# Editing a minibinder against hydrogenase maturation factor HypA

The target was HypA from Chloroflexota, possibly a single domain of it: MSLGRIFSTWYNGAMHELAITQHLLDLTLAHARAAQARKVTHLYLVIGQLSSIVDDSVQFYWEQIARGTLAADAQLHFRRVPAWLQCQGCGAETPLDAQADFRCPVCKSPAVQVVGGDEFRLESIEVE

The starting design was a 65-residue minibinder: MTRKQIDFRKSPDGKYWEYRIRRIDEDGSSSTVIISFPDRDLFDMSPEEREKALKEYEKALKKLQ

Folding the sequences together gives this model.
């Protein structure tokens, strides 16, 4: 593995969560300003089960970058949502299980797709 | 003191992102505005596209005051 690839992988990982948190802040402030709010009090976030984004990292970056903004004191609420197995054989949709062997738990077919689980989105904010 | 809750969700038919703004006034009365954007979460837009969309959003909110 080349040195450039190693640095790129490391840099992209660290910058990914900071960049995601910066986008979240920008979006939150844009909505708060459009709504003529004085203060953002709560954010409600949805993060997929398969997302590499870590709640504590988002919280850490938020505390740094939100200082001095309308959202500096906002409480962040994280909700993890499951990925699903969709069976091509019987049509069953079941939550992805950590112990799954990637077979349909109803008919045991190996013809399954993983759907969902990569979400990162702002579900709602509360403002004053 | 007026409080606002802003929800971000897909429409039931999956074709739009809806922004539901609920204003709750001190007397307990409330009003709700729903603003829809086709096929994209504002989170996924570039900053320039997002700003343009949010200007329309702001204009819509002002018409309801």
């Amino acid at each position: 593995m080349s040195l450039g690839r190693i640095f790129s992988t490391w840099y992209n990982g660290a910058m990914h969560e900071l960049a995601i948190t910066q986008h979240l802040l920008d979006l939150t402030l844009a909505h708060a300003r459009a709504a003529q709010a004085r203060k953002v009090t709560h954010l409600y976030l949805v993060i997929g089960q398969l997302s590499s984004i870590v709640d504590d990292s988002v919280q850490f970056y938020w505390e740094q970058i939100a200082r001095g903004t309308l959202a500096a004191d906002a409480q962040l609420h994280f909700r993890r949502v499951p990925a699903w197995l969709q069976c091509q054989g019987c049509g069953a949709e079941t939550p992805l299980d950590a112990q799954a062997d990637f077979r349909c738990p109803v008919c045991k077919s190996p013809a399954v797709q993983v759907v969902g689980g990569d979400e990162f989105r702002l579900e709602s904010i509360e403002v004053e | 003191m007026t409080r606002k809750q802003i929800d971000f969700r897909k429409s039931p038919d999956g074709k739009y992102w809806e922004y539901r703004i609920r204003r709750i006034d001190e007397d307990g009365s409330s009003s709700t505005v729903i603003i829809s954007f086709p096929d994209r979460d504002l989170f996924d837009m570039s900053p320039e596209e997002r700003e343009k969309a949010l200007k329309e959003y702001e204009k819509a909110l002002k018409k309801l005051q």

The site had two parts. Target helices supplied Ile20, His23, Leu24, Leu27, Ala30, His31, Ala34 and Ala35, while target strands supplied Arg38, Tyr44 and the stretch from Phe120 to Glu128.

Every structure here was predicted, and every verdict on binding was computed from those structures rather than measured. Each mutant was built on and compared with the incumbent, the best design up to that point.

## Mutant 1: Gln5Arg

Gln5 lay in the binder's first strand. The starting design could not be placed reliably on the target, so this residue had no contacts to read.

Introducing Gln5Arg greatly improved predicted binding, and the mutant became the incumbent. Arg5 formed a salt bridge with target Glu126 and a hydrogen bond to target Ser124, lying against both. A long, positive side chain beside an acidic one plausibly helped settle the binder's strand along the target's.

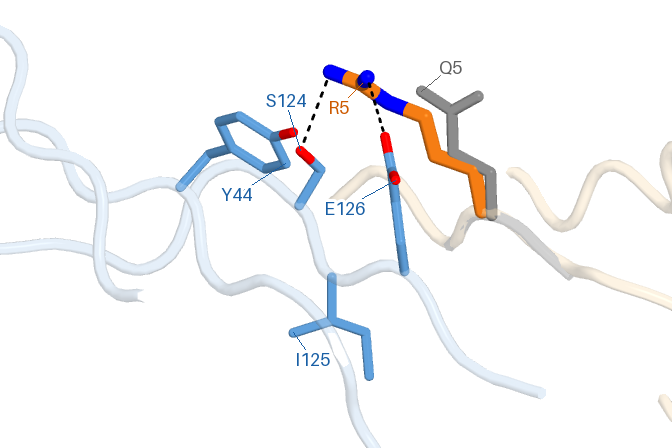
Gln5Arg near target Tyr44, Ser124, Ile125 and Glu126, with the old side chain in gray, the new one in orange and target residues in blue. Only one of the repeated predictions is pictured each time, with dashes for its possible hydrogen bonds; some don't hold up in repeat predictions, and the text doesn't count them.

## Mutant 2: Tyr57Arg

Tyr57, in the binder's helix, rested against target His31 and Ala34 and hydrogen-bonded to the histidine.

Compared with the incumbent, the binder carrying Tyr57Arg showed a large loss of predicted affinity. It no longer docked convincingly. A flexible, charged chain was probably a poor substitute for a flat ring covering this patch of target helix.

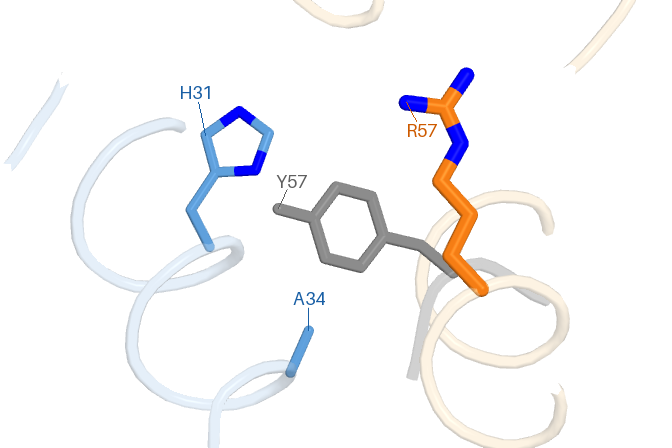
Tyr57Arg beside target His31 and Ala34.

## Mutant 3: Phe8Asn

Phe8, in the first strand, touched target His31, Leu122, Glu123, Ser124 and Ile125, and its backbone hydrogen-bonded to that of target Glu123.

The computed call for Phe8Asn was that binding fell sharply. No dependable pose remained. The ring had spanned the target's helix and strand, and small, polar asparagine probably could not fill that space.

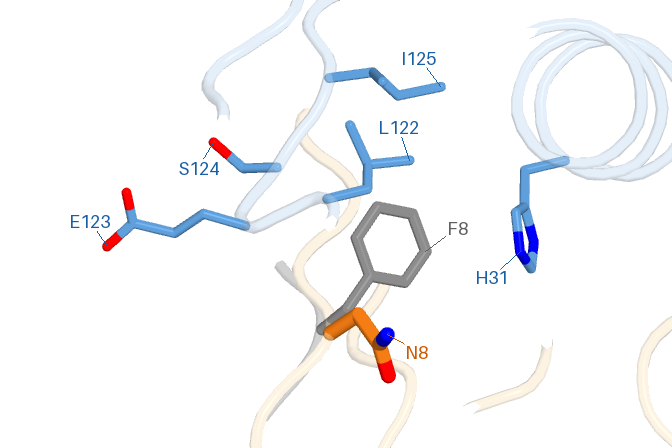
Phe8Asn among target His31, Leu122, Glu123, Ser124 and Ile125.

## Mutant 4: Ile6His

Ile6, also in the first strand, sat against target Ile125 and shared a backbone hydrogen bond with it.

Placing Ile6His in this binder severely impaired modelled binding. The position of the binder became uncertain. Isoleucine is nonpolar and branched close to the backbone, which suits both a strand and a greasy neighbor, and histidine likely gave up those advantages.

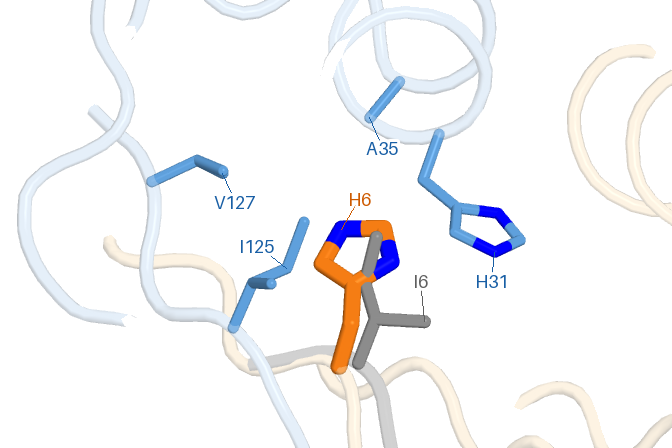
Ile6His with target His31, Ala35, Ile125 and Val127.

## Mutant 5: Met1Arg/Asp7Tyr/Leu42Ser

Met1, at the binder's tip, touched target Arg38 and Glu128. Asp7, in the first strand, touched target Ser124, and Leu42, in a loop, touched target His31.

Relative to the incumbent, Met1Arg/Asp7Tyr/Leu42Ser showed a steep drop in predicted affinity. The complex lost its defined arrangement. Charge repulsion at position 1, added bulk at 7 or lost nonpolar surface at 42 could each have contributed, and this mutant could not separate them.

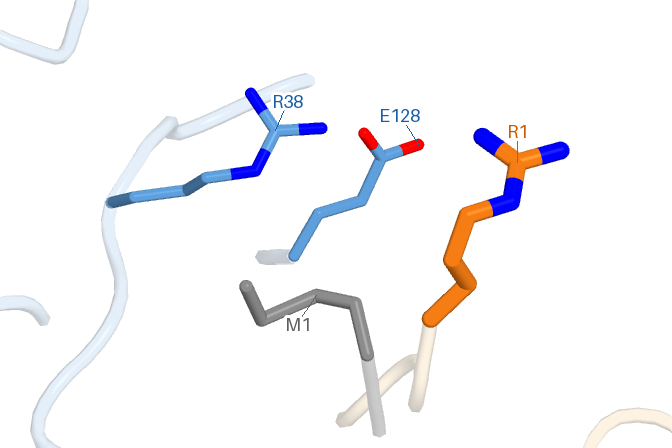
Met1Arg near target Arg38 and Glu128.

## Mutant 6: Tyr57Phe

Tyr57 still lay over target His31 and Ala34, with its hydrogen bond to His31. This edit removed only its hydroxyl.

For Tyr57Phe, predicted binding was far up, and it became the incumbent. Phe57 kept both neighbors, and the binder's Tyr19 now hydrogen-bonded to target His31. Binder Asp41 also reached target Arg121, and binder Phe43 reached target Ile20. The ring seemed to be the useful part, and dropping the hydroxyl may have freed the histidine for a better-placed partner.

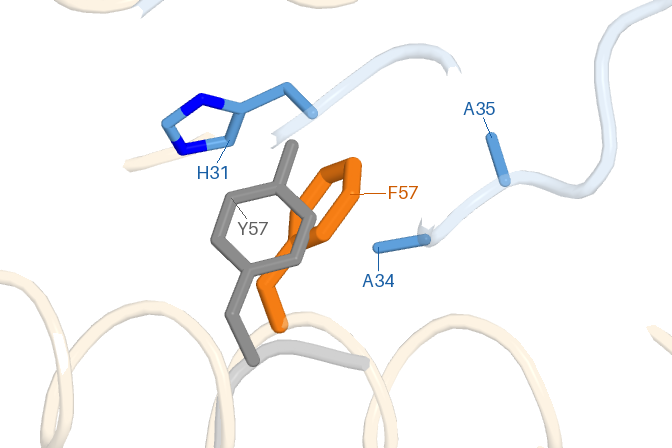
Tyr57Phe beside target His31, Ala34 and Ala35.

## Mutant 7: Lys4Met/Arg9Asp/Phe57Ile

In the first strand, Lys4 lay against target Val127 and paired with its backbone, while Arg9 only grazed target Arg121. Phe57 covered target His31 and Ala34.

Together, Lys4Met/Arg9Asp/Phe57Ile impaired predicted binding. Met4 preserved the contacts of the lysine, but Asp9 put a negative charge near target Glu123, and Ile57 scarcely reached the target helix. Binder Leu42 gained a contact with target Leu122. Repulsion and looser packing were both plausible causes, though neither was isolated.

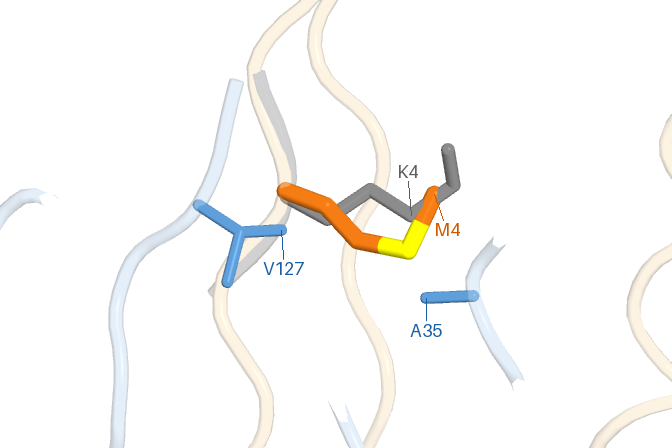
Lys4Met near target Ala35 and Val127.

## Mutant 8: Lys4Met/Trp17Glu/Phe43Asn

Lys4 paired with target Val127, and Trp17, in the second strand, brushed target Arg121. The loop residue Phe43 nestled among target Ile20, His23, Leu24, Leu27 and Phe120, with a hydrogen bond from its backbone to His23.

Against the incumbent, Lys4Met/Trp17Glu/Phe43Asn showed essentially no change in computed affinity and was not kept. Met4 again behaved like lysine, and Glu17 formed a salt bridge with target Arg121. Asn43 left the nonpolar cluster for target Arg121 and Leu122, bonding to the latter's backbone while retaining the bond to target His23. With contacts also shifting elsewhere, new polar interactions may have offset the lost packing.

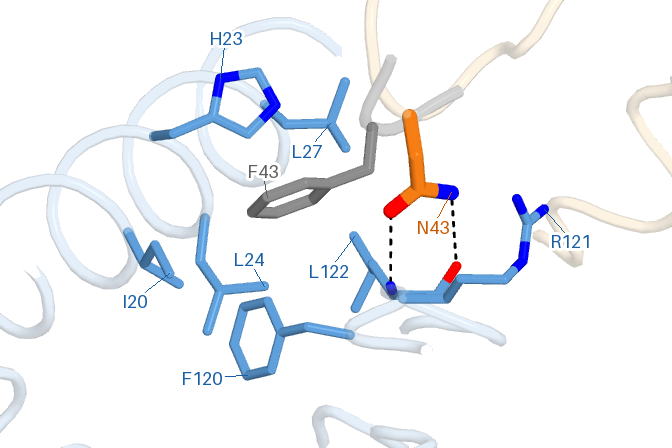
Phe43Asn among target Ile20, His23, Leu24, Leu27, Phe120, Arg121 and Leu122.

## Mutant 9: Lys4Arg/Arg9His/Phe57Tyr

Lys4 sat against target Val127, Arg9 was at the fringe of target Arg121, and Phe57 rested on target His31 and Ala34.

The prediction for Lys4Arg/Arg9His/Phe57Tyr put binding far down. Arg4 added a hydrogen bond to the backbone of target Ala35, and His9 found no lasting partner. Tyr57 bonded to target His31 again, while the contacts that binder Tyr19, Asp41 and Phe43 had gained in mutant 6 vanished. That reversal made the restored hydroxyl the leading suspect, although the other edits could have contributed.

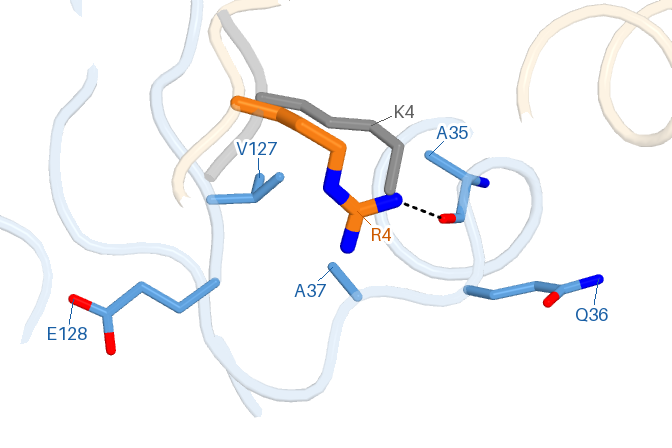
Lys4Arg near target Ala35, Gln36, Ala37, Val127 and Glu128.

## Mutant 10: Met1Arg/Lys4Phe/Arg5Gln

Met1 touched target Arg38 and Glu128, and Lys4 touched target Val127. Arg5 held its salt bridge to target Glu126 and its hydrogen bond to target Ser124.

Introducing Met1Arg/Lys4Phe/Arg5Gln had no clear effect on predicted binding, so the incumbent stayed. Arg1 kept the same neighbors despite the like charge of target Arg38, and Phe4 kept the pairing with target Val127. Gln5 still touched target Glu126 but lost the polar links, while the backbone of binder Ile6 bonded to target Ser124. Arg5 thus appeared dispensable in this setting, perhaps because Phe57 now steadied the interface or the accompanying edits compensated.

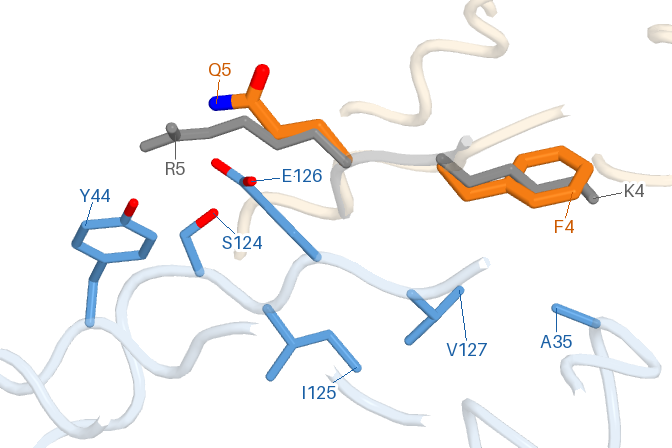
Lys4Phe and Arg5Gln with target Ala35, Tyr44, Ser124, Ile125, Glu126 and Val127.

## Mutant 11: Lys4Tyr/Phe43Met/Ser46Thr

Lys4 contacted target Val127, and Phe43 occupied the cluster of target Ile20, His23, Leu24, Leu27 and Phe120. Ser46, in the same loop, had no regular contact with the target.

Compared with the incumbent, Lys4Tyr/Phe43Met/Ser46Thr showed a gain in predicted affinity, and all three edits were carried forward. Tyr4 reached target Ala35 while keeping its hold on Val127. Met43 retained target His23, Leu24 and Phe120, traded Ile20 and Leu27 for Arg121, and kept its backbone bond to His23. Thr46 stayed clear of the target. Broader coverage at 4 or a more adaptable chain at 43 might explain the gain, but no single edit could be credited.

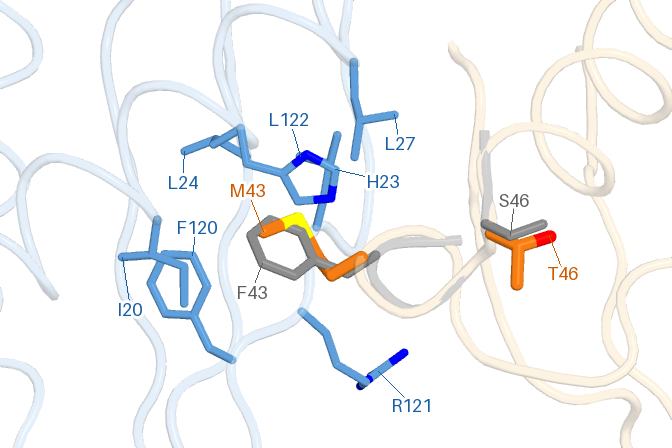
Phe43Met and Ser46Thr with target Ile20, His23, Leu24, Leu27, Phe120, Arg121 and Leu122.

## Mutant 12: Phe8Tyr

Phe8 was lodged among target His31, Leu122, Ser124 and Ile125, with its backbone paired to target Glu123.

The modelled verdict on Phe8Tyr was that binding went down. Tyr8 retained only the backbone bond. Binder Arg5 lost its hydrogen bond to target Ser124 and binder Asp41 its salt bridge to target Arg121, although binder Trp17 now touched that arginine. Taken with Phe8Asn, this suggested a snug, nonpolar space with little room for a hydroxyl.

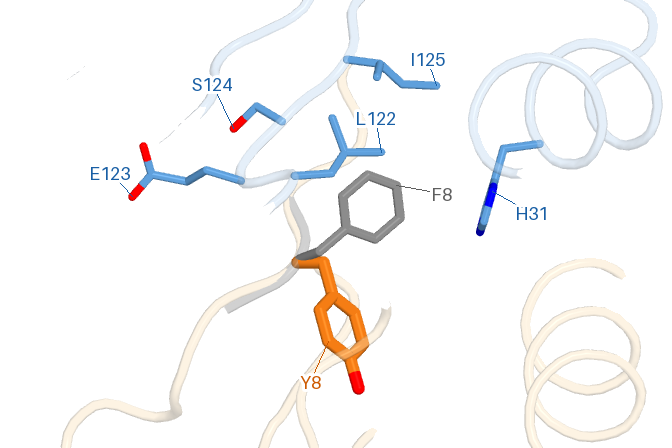
Phe8Tyr among target His31, Leu122, Glu123, Ser124 and Ile125.

## Mutant 13: Leu61Glu

Leu61, one helical turn beyond Phe57, leaned on target Ala34 and Ala35.

Introducing Leu61Glu strongly impaired predicted binding. Glu61 touched only target Ala35, and several contacts elsewhere rearranged. Alanine side chains offer nothing to neutralize a carboxylate, so the edit probably exchanged useful nonpolar packing for an unpartnered charge.

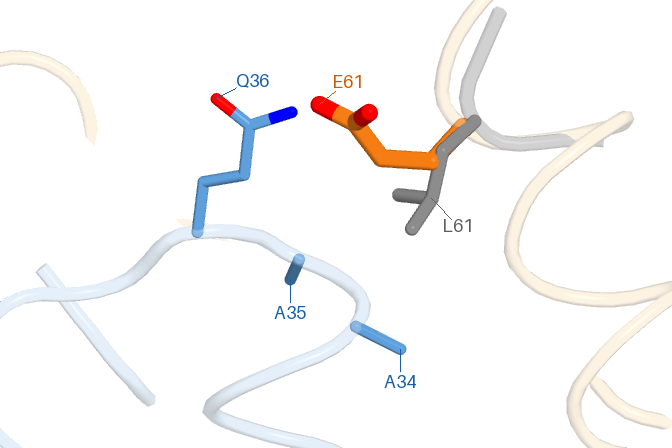
Leu61Glu beside target Ala34, Ala35 and Gln36.

## Mutant 14: Asp7Tyr

In the incumbent, Asp7 hydrogen-bonded to target Ser124.

The binder carrying Asp7Tyr showed about the same predicted affinity as the incumbent and did not replace it. Tyr7 rested against the serine without bonding to it. Binder Arg5 gained target Tyr44, while binder Asp41 lost its salt bridge and binder Leu61 lost target Ala34. Position 7 seemed permissive. With Met1Arg also tolerated in mutant 10, suspicion for mutant 5 shifted toward Leu42Ser, though the backgrounds differed and that edit was never tested alone.

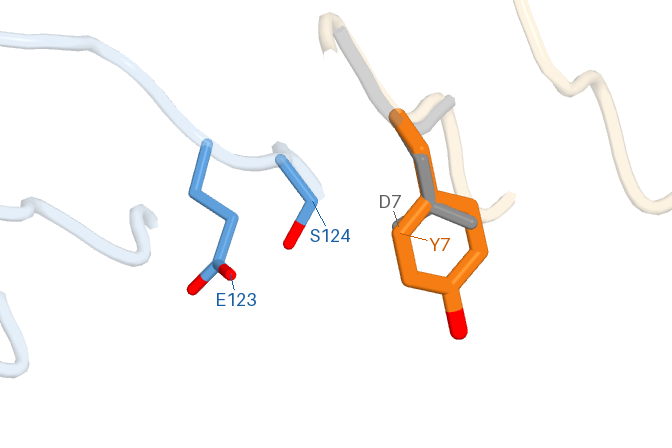
Asp7Tyr near target Glu123 and Ser124.

## Mutant 15: Ile6Arg

Ile6 still met target Ile125 through both packing and a backbone hydrogen bond.

For Ile6Arg, computed binding was sharply down. The binder could no longer be positioned with confidence. Arginine, like histidine, could in principle make the same backbone bond, so both losses pointed to a need for a compact, nonpolar side chain.

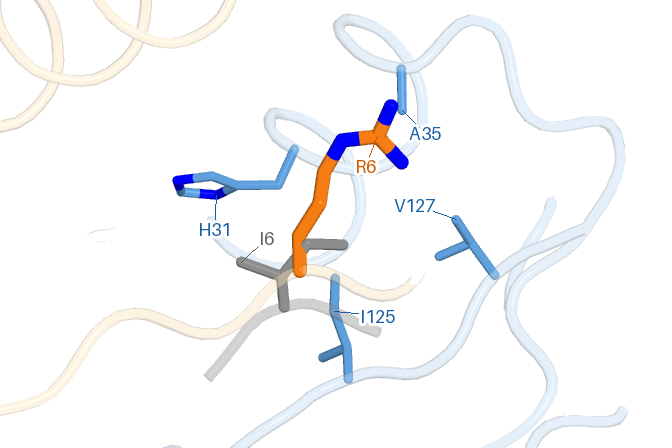
Ile6Arg, laid onto the earlier design's pose, with target His31, Ala35, Ile125 and Val127.

## Mutant 16: Glu58Lys

Glu58, in the binder's helix, made only glancing contact with target Ala34.

Introducing Glu58Lys left predicted binding essentially unchanged, and the edit was not retained. Lys58 settled against target Ala34, while binder Asp41 lost its salt bridge to target Arg121. Tolerance of a charge reversal suggested a position at the rim, where either charge could stay in water.

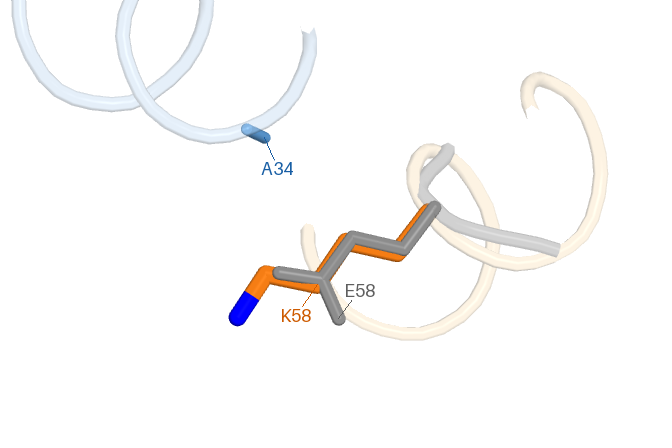
Glu58Lys beside target Ala34.

## Mutant 17: Leu61Asp

Leu61 covered target Ala34 and Ala35 from near the end of the binder's helix.

Next to the incumbent, the binder carrying Leu61Asp showed a large loss of expected affinity. No trustworthy pose emerged. As with glutamate, a charge against the alanines was the likely problem, and aspartate's shorter reach and poor fit to helices may have added to it.

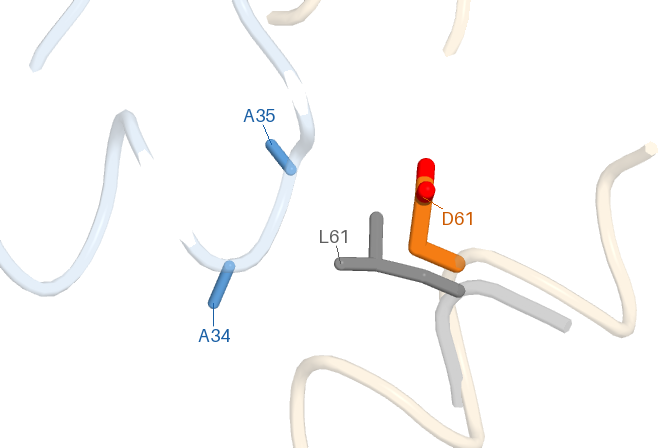
Leu61Asp beside target Ala34 and Ala35.

## The final design

The best design overall was mutant 11, which carried Lys4Tyr/Gln5Arg/Phe43Met/Ser46Thr/Tyr57Phe relative to the start. It had a confidently modelled interface and far better predicted binding than the starting design.

Its sequence was: MTRYRIDFRKSPDGKYWEYRIRRIDEDGSSSTVIISFPDRDLMDMTPEEREKALKEFEKALKKLQ

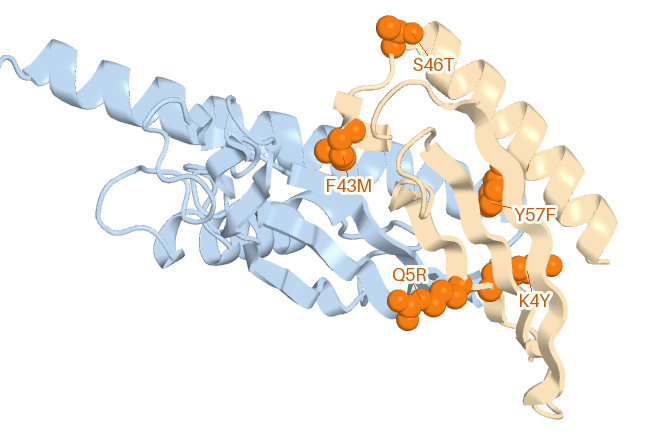
The whole final complex, with the target in pale blue, the binder in pale orange and side chains that differ from the start as orange spheres.

## What HypA wants from a binder

The predictions favored a binder strand running along the target's, with the backbones of binder positions 4, 6 and 8 bonded to target Val127, Ile125 and Glu123. Position 6 did best with nonpolar isoleucine and position 8 with phenylalanine. Arginine at 5, facing target Glu126, helped greatly at first but was not always required.

Against the target helix, the models preferred nonpolar cover for His31, Ala34 and Ala35, supplied by binder Phe57 and Leu61, with binder Tyr19 hydrogen-bonding to the histidine. Binder Leu42 and Leu54 added packing nearby, and binder Met43 lay against target His23, Leu24 and Phe120. Tyr4 and Met43 were favored only as part of a group of edits, while binder positions 7 and 58 tolerated the changes tried.

The predictions argued against polar or charged side chains at binder positions 6 and 8, acids at 61, and arginine at 57. Even the single hydroxyl that turns phenylalanine into tyrosine was disfavored at both 8 and 57.